Q: How does a small helical protein grip a site made mostly of loops, where charged and polar side chains surround only a few hydrophobic ones? The target is a peptidoglycan-binding domain-containing protein from Streptomycetaceae.

Target sequence: VPFPGVPGNGTTGGHAPAPPPDLPPDPPPAAPTTTAAPTTKPAPPPATTPAWKRCTYYSGTALTRFGQKNSRVKEVQCILRARGYNIGPAGVDGDFGADTLTEVKKFQSAHHLTVDGEVGTQTWSELRS

Starting 81-residue minibinder: GKFMTKKEKLEKAKKLFKKNLPRIEKKLVKKYGPEMKKKLKKNYDKVVKVFKNNIGDGYYSDIIPDKEIDDMIDDIAEVLQ

A model of the two together, with the target as the first chain:
Amino acid sequence: VPFPGVPGNGTTGGHAPAPPPDLPPDPPPAAPTTTAAPTTKPAPPPATTPAWKRCTYYSGTALTRFGQKNSRVKEVQCILRARGYNIGPAGVDGDFGADTLTEVKKFQSAHHLTVDGEVGTQTWSELRS
Amino acid sequence: GKFMTKKEKLEKAKKLFKKNLPRIEKKLVKKYGPEMKKKLKKNYDKVVKVFKNNIGDGYYSDIIPDKEIDDMIDDIAEVLQ
Repeated sequence: VPFPGVPGNGTTGGHAPAPPPDLPPDPPPAAPTTTAAPTTKPAPPPATTPAWKRCTYYSGTALTRFGQKNSRVKEVQCILRARGYNIGPAGVDGDFGADTLTEVKKFQSAHHLTVDGEVGTQTWSELRS
Repeated sequence: GKFMTKKEKLEKAKKLFKKNLPRIEKKLVKKYGPEMKKKLKKNYDKVVKVFKNNIGDGYYSDIIPDKEIDDMIDDIAEVLQ
């Protein structure tokens, strides 16, 4: 449910905000500050194999962002899941929704990218590193 | 989240697609050849769906930036080939 102080927006069309599984409506849960060794724990353990090698939905670098539904989104979701991010209960469904947006932003923050939630060339490169 | 009105998303995408169709067609033909014009017309509904899924919930007035059209051209061509 939209946060009460902010929900003024939940009024128009498409109020189907997925409430996050937890409540904090504006919780940037991952403070981007990875000072000092949170011991590389913020992401779930990286796979021992390169995450992107198992994911073969899309090999390009086109902009991939909120609201899209295509194989590029599947690739983003697949790589994030392989890296241990929680992409939500729908899994790799190719639908760039709120769960995917949140995890892209967490990934960008953890990898010192611009945290804009959009998978451009630099985020693609980092997802596949 | 719940899926919102699919009808509303589709109608918005159809209108936006029509407004940008000449540029999409031109870029598609430029990159993949003139046969794409006929293929696009024959597969109009498929292309509209690809378009809808590529614009996502992005906010556009009536003109989609050229770069974003460029980014979807390959997806469109894929469903036409």

A: Polar groups give up water when they are buried, so they need well-placed partners in return. Every structure and outcome here is computed, and none has been tested by experiment. Each variant is built on the working design, the best so far, and compared with it. Initially that is the starting binder, which has no reliably modeled position on the target.

Q: What does Phe3→Ile/Asn53→Glu do, in the binder's opening loop and third helix?

A: Predicted affinity is lower. One swap removes an aromatic ring and the other adds negative charge, but neither design docks convincingly, so no contact explains the difference.

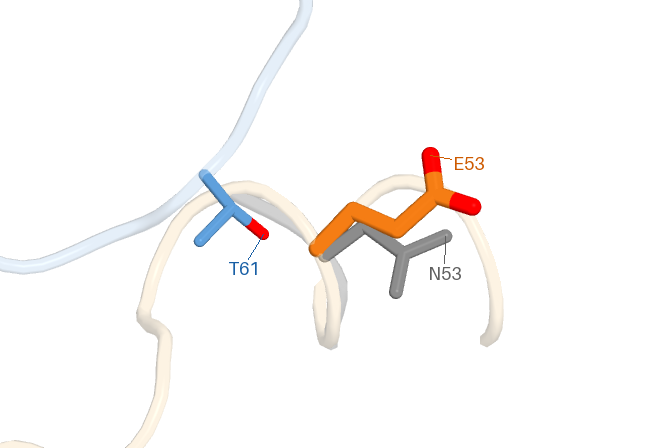
Asn53→Glu near target Thr61, with the old side chain gray, the new one orange and target residues blue. Each close-up shows one of several predicted models, with close polar atoms joined by dashes; the discussion ignores those that don't recur across predictions.

Q: And Glu68→Asp/Asp75→Ser, both in the fourth helix?

A: This variant is predicted to bind worse. It shortens one acid and replaces another with a small hydroxyl side chain, and its placement stays uncertain.

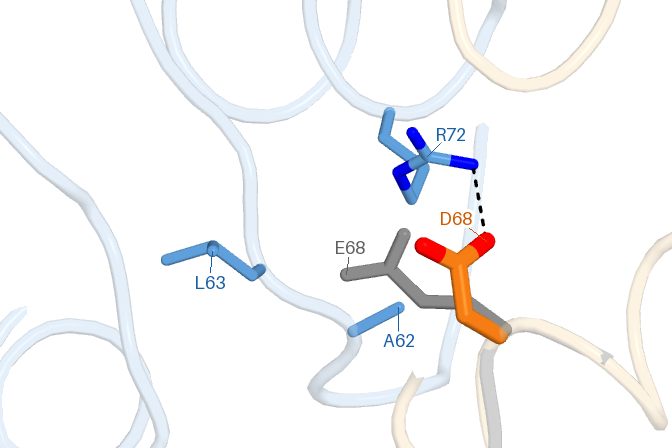
Glu68→Asp with target Ala62, Leu63 and Arg72.

Q: What about Gly58→Asp/Glu68→Phe?

A: The pair is predicted to be damaging. The loop between the third and fourth helices loses a flexible glycine, and the fourth helix trades an acid for a ring. There is no dependable pose to interpret.

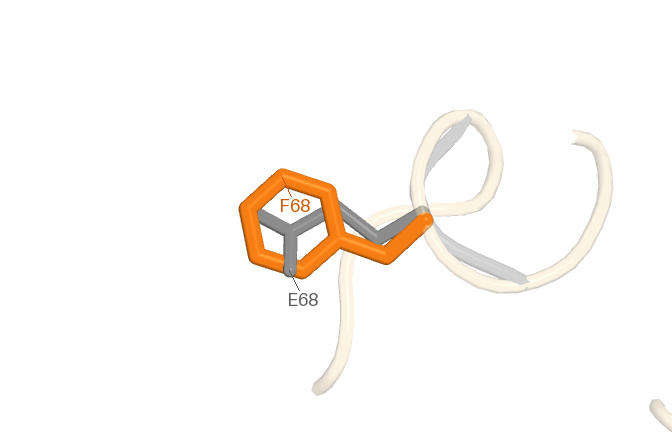
Glu68→Phe, with no target residue near enough to draw.

Q: How does Tyr60→Phe/Asp71→Asn fare?

A: It is predicted to bind worse. Both swaps preserve shape, removing a hydroxyl in that loop and a charge in the fourth helix, and the binder still finds no clear position.

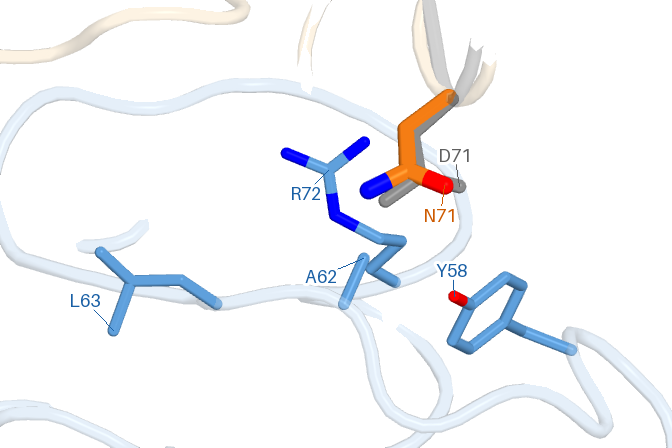
Asp71→Asn with target Tyr58, Ala62, Leu63 and Arg72.

Q: What happens with Ile55→Met/Glu68→Leu?

A: Affinity is predicted to be lower. A more flexible hydrophobic residue in the loop and a new one on the fourth helix produce no trustworthy interface, leaving the cause unknown.

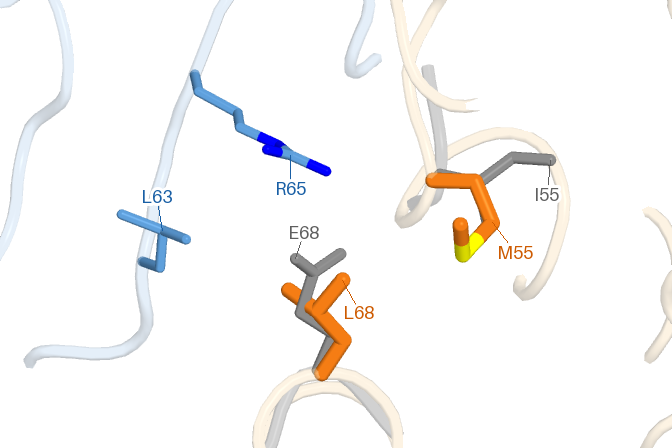
Glu68→Leu and Ile55→Met with target Leu63 and Arg65.

Q: And Asn53→Leu/Gly56→Ala?

A: These swaps are predicted to be damaging. The third helix loses a polar amide and the loop gains a methyl group. Docking remains unresolved, so the starting binder is still the working design.

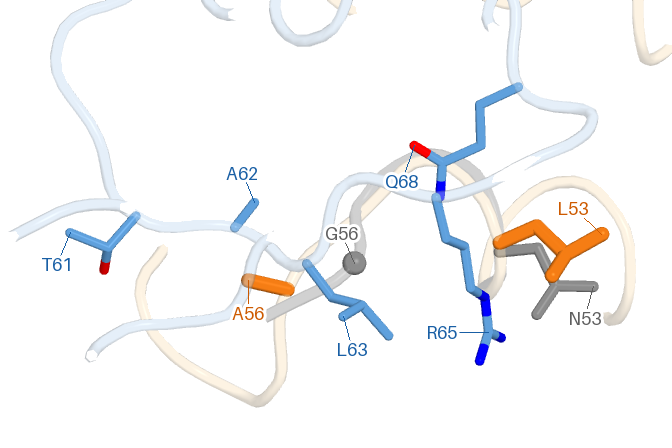
Asn53→Leu and Gly56→Ala with target Thr61, Ala62, Leu63, Arg65 and Gln68.

Q: What comes of Glu68→Asp/Asp71→Gly in the fourth helix?

A: Predicted affinity is higher, and a defined pose appears. Binder Asp68 hydrogen-bonds to the backbone of target Leu63, while the backbone of binder Gly71 hydrogen-bonds to target Arg72. Removing a side chain may let the helix approach more closely. Asp68 also appeared in an unfavorable pair earlier, and neither swap is tested alone, so they share the credit. Both enter the working design.

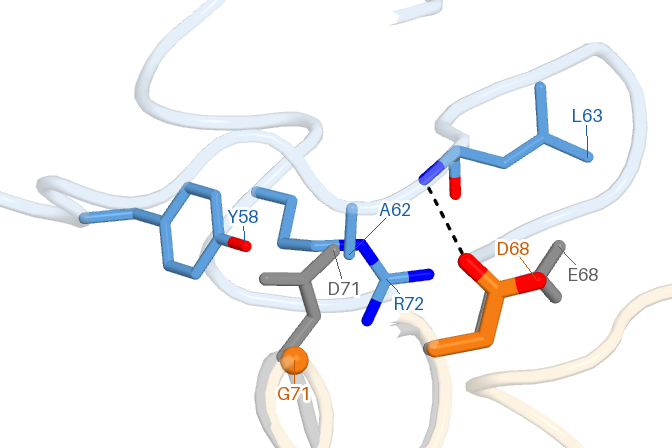
Asp71→Gly and Glu68→Asp with target Tyr58, Ala62, Leu63 and Arg72.

Q: What about Tyr60→Val/Asp70→Pro, in the loop and early in the fourth helix?

A: The variant is predicted to bind far better, and both swaps are kept. Binder Tyr60 only grazed target Leu63, Arg65 and Gln68, and Val60 makes no lasting contact. Binder Pro70 brushes target Ala62, where Asp70 had no steady partner.

The larger change is a shift in pose. Binder Lys67 now rests against target Leu63 and forms a salt bridge with Glu118, though it also lies near the like-charged Arg65. Binder Asn54 gives up backbone hydrogen bonds to target Gln68 and Asn70, along with its packing against Asn70. The smaller valine and rigid proline may act by reseating the binder, since they make so little contact themselves.

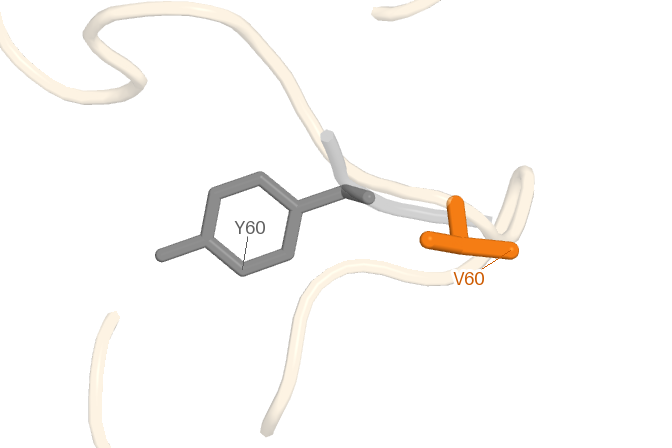
Tyr60→Val, with no target residue within drawing range.

Q: How does Asn54→Leu/Lys67→Arg compare, in the third and fourth helices?

A: Predicted affinity is much lower, and the defined pose is lost. In the working design, binder Asn54 hydrogen-bonds to target Arg72, which a leucine side chain cannot do. Arginine keeps the charge of Lys67, but its broader head may fit poorly among target Leu63, Arg65 and Glu118. Either swap could be responsible.

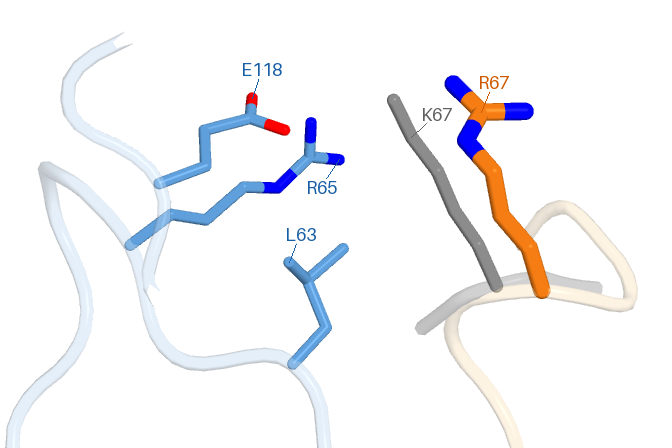
Lys67→Arg with target Leu63, Arg65 and Glu118.

Q: And Gly71→Asp/Ile73→Val in the fourth helix?

A: They are predicted to be severely damaging, with no reliable docking left. Binder Gly71 lightly touches target Ala62 and Arg72, whereas Ile73 has no steady contact. Restoring aspartate may crowd that close approach despite the nearby positive charge, though trimming Ile73 could also disturb the binder's own packing.

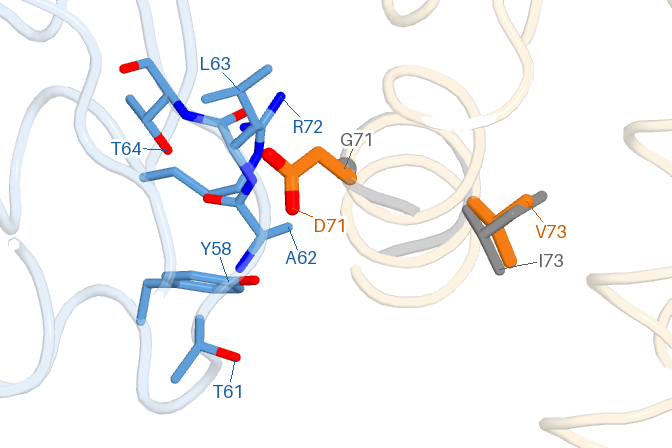
Gly71→Asp and Ile73→Val with target residues including Tyr58, Ala62, Leu63 and Arg72.

Q: What does Lys67→Asp/Asp68→Phe do?

A: Binding is predicted to be far worse, and the pose becomes uncertain. In the working design, these helix neighbors both form salt bridges, Lys67 with target Glu118 and Asp68 with target Arg65. Reversing one charge and removing the other would forfeit both, and the short aspartate would offer target Leu63 less hydrocarbon to pack against.

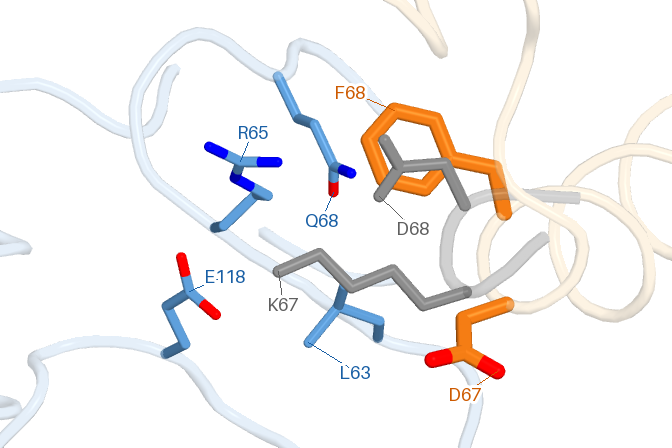
Lys67→Asp and Asp68→Phe with target Leu63, Arg65, Gln68 and Glu118.

Q: What about Lys67→Arg/Asp75→Glu, which keeps both charges?

A: Affinity is predicted to be much lower, with no credible pose. Binder Asp75 packs against and hydrogen-bonds to target Asn70, and forms a salt bridge with Arg72. Glutamate's extra carbon may misplace the acid, or Arg67 may again fit poorly where lysine sat. Charge alone appears insufficient at one or both positions.

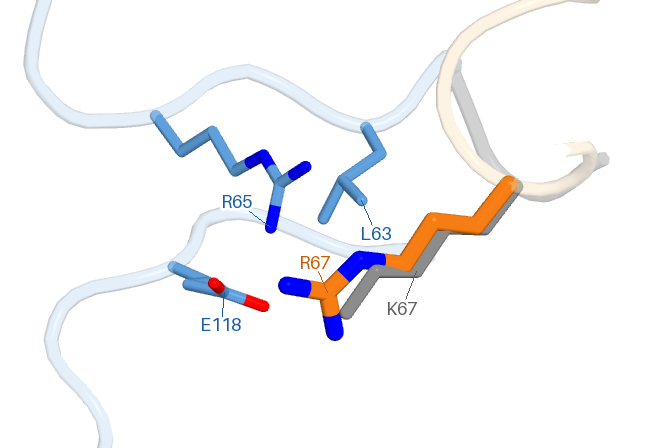
Lys67→Arg with target Leu63, Arg65 and Glu118.

Q: How does Ile55→Ala/Gly56→Asn in the loop fare?

A: It is predicted to be advantageous, and becomes the working design. Neither isoleucine nor alanine at binder position 55 steadily touches the target, and Asn56 skims target Gly67 just as Gly56 did. Binder Asn54 even loses its hydrogen bond to target Arg72. The contacts do not explain the gain, which might reflect the loop's preferred shape.

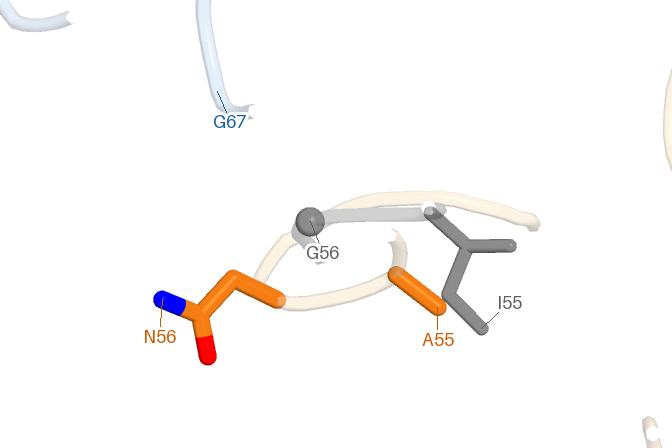
Gly56→Asn and Ile55→Ala with target Gly67.

Q: And Asn53→Tyr/Pro70→Ile?

A: This variant is predicted to bind far worse and has no settled pose. Binder Asn53 lies against target Lys69, and their backbones share a hydrogen bond. A bulky ring might disrupt that fit, while replacing Pro70, beside target Ala62, could reshape the start of the fourth helix.

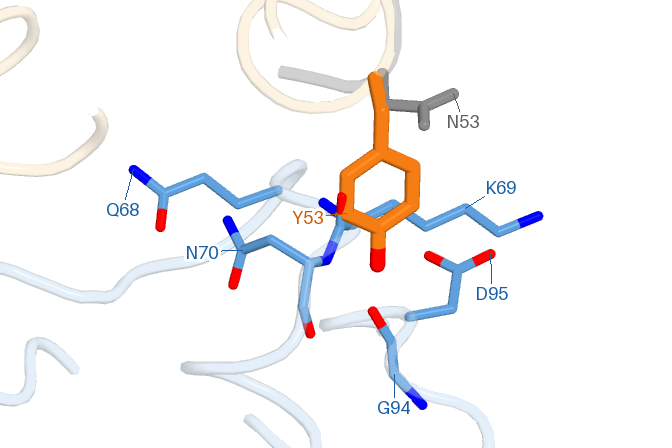
Asn53→Tyr with target Gln68, Lys69, Asn70, Gly94 and Asp95.

Q: What happens with Asn53→Glu/Lys67→Ser?

A: Predicted affinity is far lower, and the binder can no longer be placed reliably. Glutamate could in principle attract target Lys69, but Asn53 engages that residue through backbone bonding and packing, which need no charge. Serine is probably too short to replace Lys67 against target Leu63, even though it removes the like charge near Arg65.

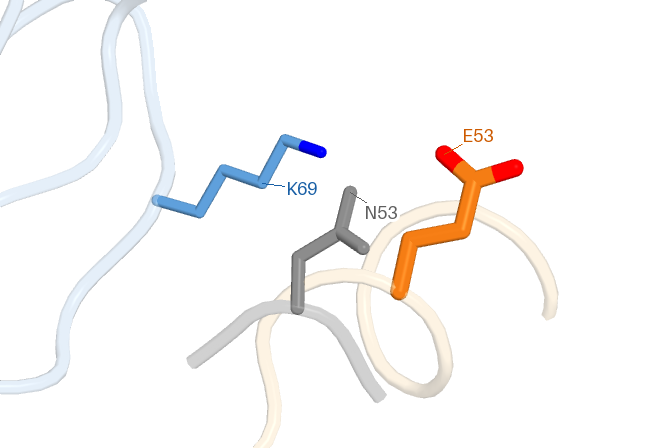
Asn53→Glu with target Lys69.

Q: What about Asp68→Asn/Asp75→Asn?

A: The pair is predicted to be strongly damaging, leaving no dependable pose. Binder Asp68 pairs with target Arg65, and binder Asp75 pairs with Arg72 while resting against Asn70. Asparagine has nearly the same shape but cannot form salt bridges, which suggests that negative charge matters at one or both positions.

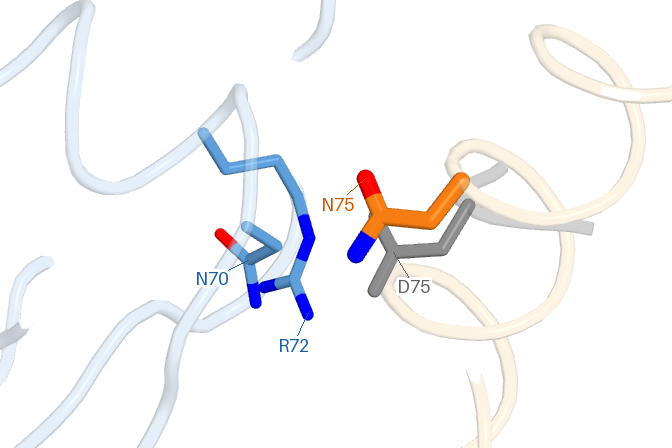
Asp75→Asn with target Asn70 and Arg72.

Q: Which design is best overall?

A: The one carrying Ile55→Ala/Gly56→Asn/Tyr60→Val/Glu68→Asp/Asp70→Pro/Asp71→Gly. It is predicted to bind far better than the start, and its interface is modeled with confidence.

Final sequence: GKFMTKKEKLEKAKKLFKKNLPRIEKKLVKKYGPEMKKKLKKNYDKVVKVFKNNANDGYVSDIIPDKDIPGMIDDIAEVLQ

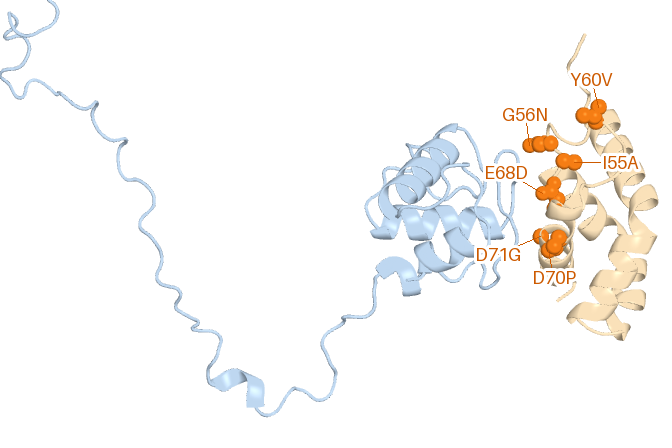
The whole final complex, with the target pale blue, the binder pale orange and side chains that differ from the start as orange spheres.

Q: What does this target want from a binder?

A: The predictions favor a fourth helix with short acids at binder positions 68 and 75, facing target Arg65 and Arg72, and lysine at 67 lying against target Leu63. On the same helix, Asp74 packs against and hydrogen-bonds to target Tyr58, and Glu78 hydrogen-bonds to target Ser71, though neither is varied here. The third helix contributes compact polar residues, with Asn53 against target Lys69 and Asn54 hydrogen-bonded to target Asn70. Glycine at 71, proline at 70 and the loop's Ala55, Asn56 and Val60 are also favored, perhaps for the fit they allow.

The predictions argue against neutralizing the two arginine-facing acids, replacing Lys67 even with arginine, restoring aspartate at 71, or putting larger side chains at 53. Because every swap comes in a pair, these preferences are firmer for the combinations than for any single residue.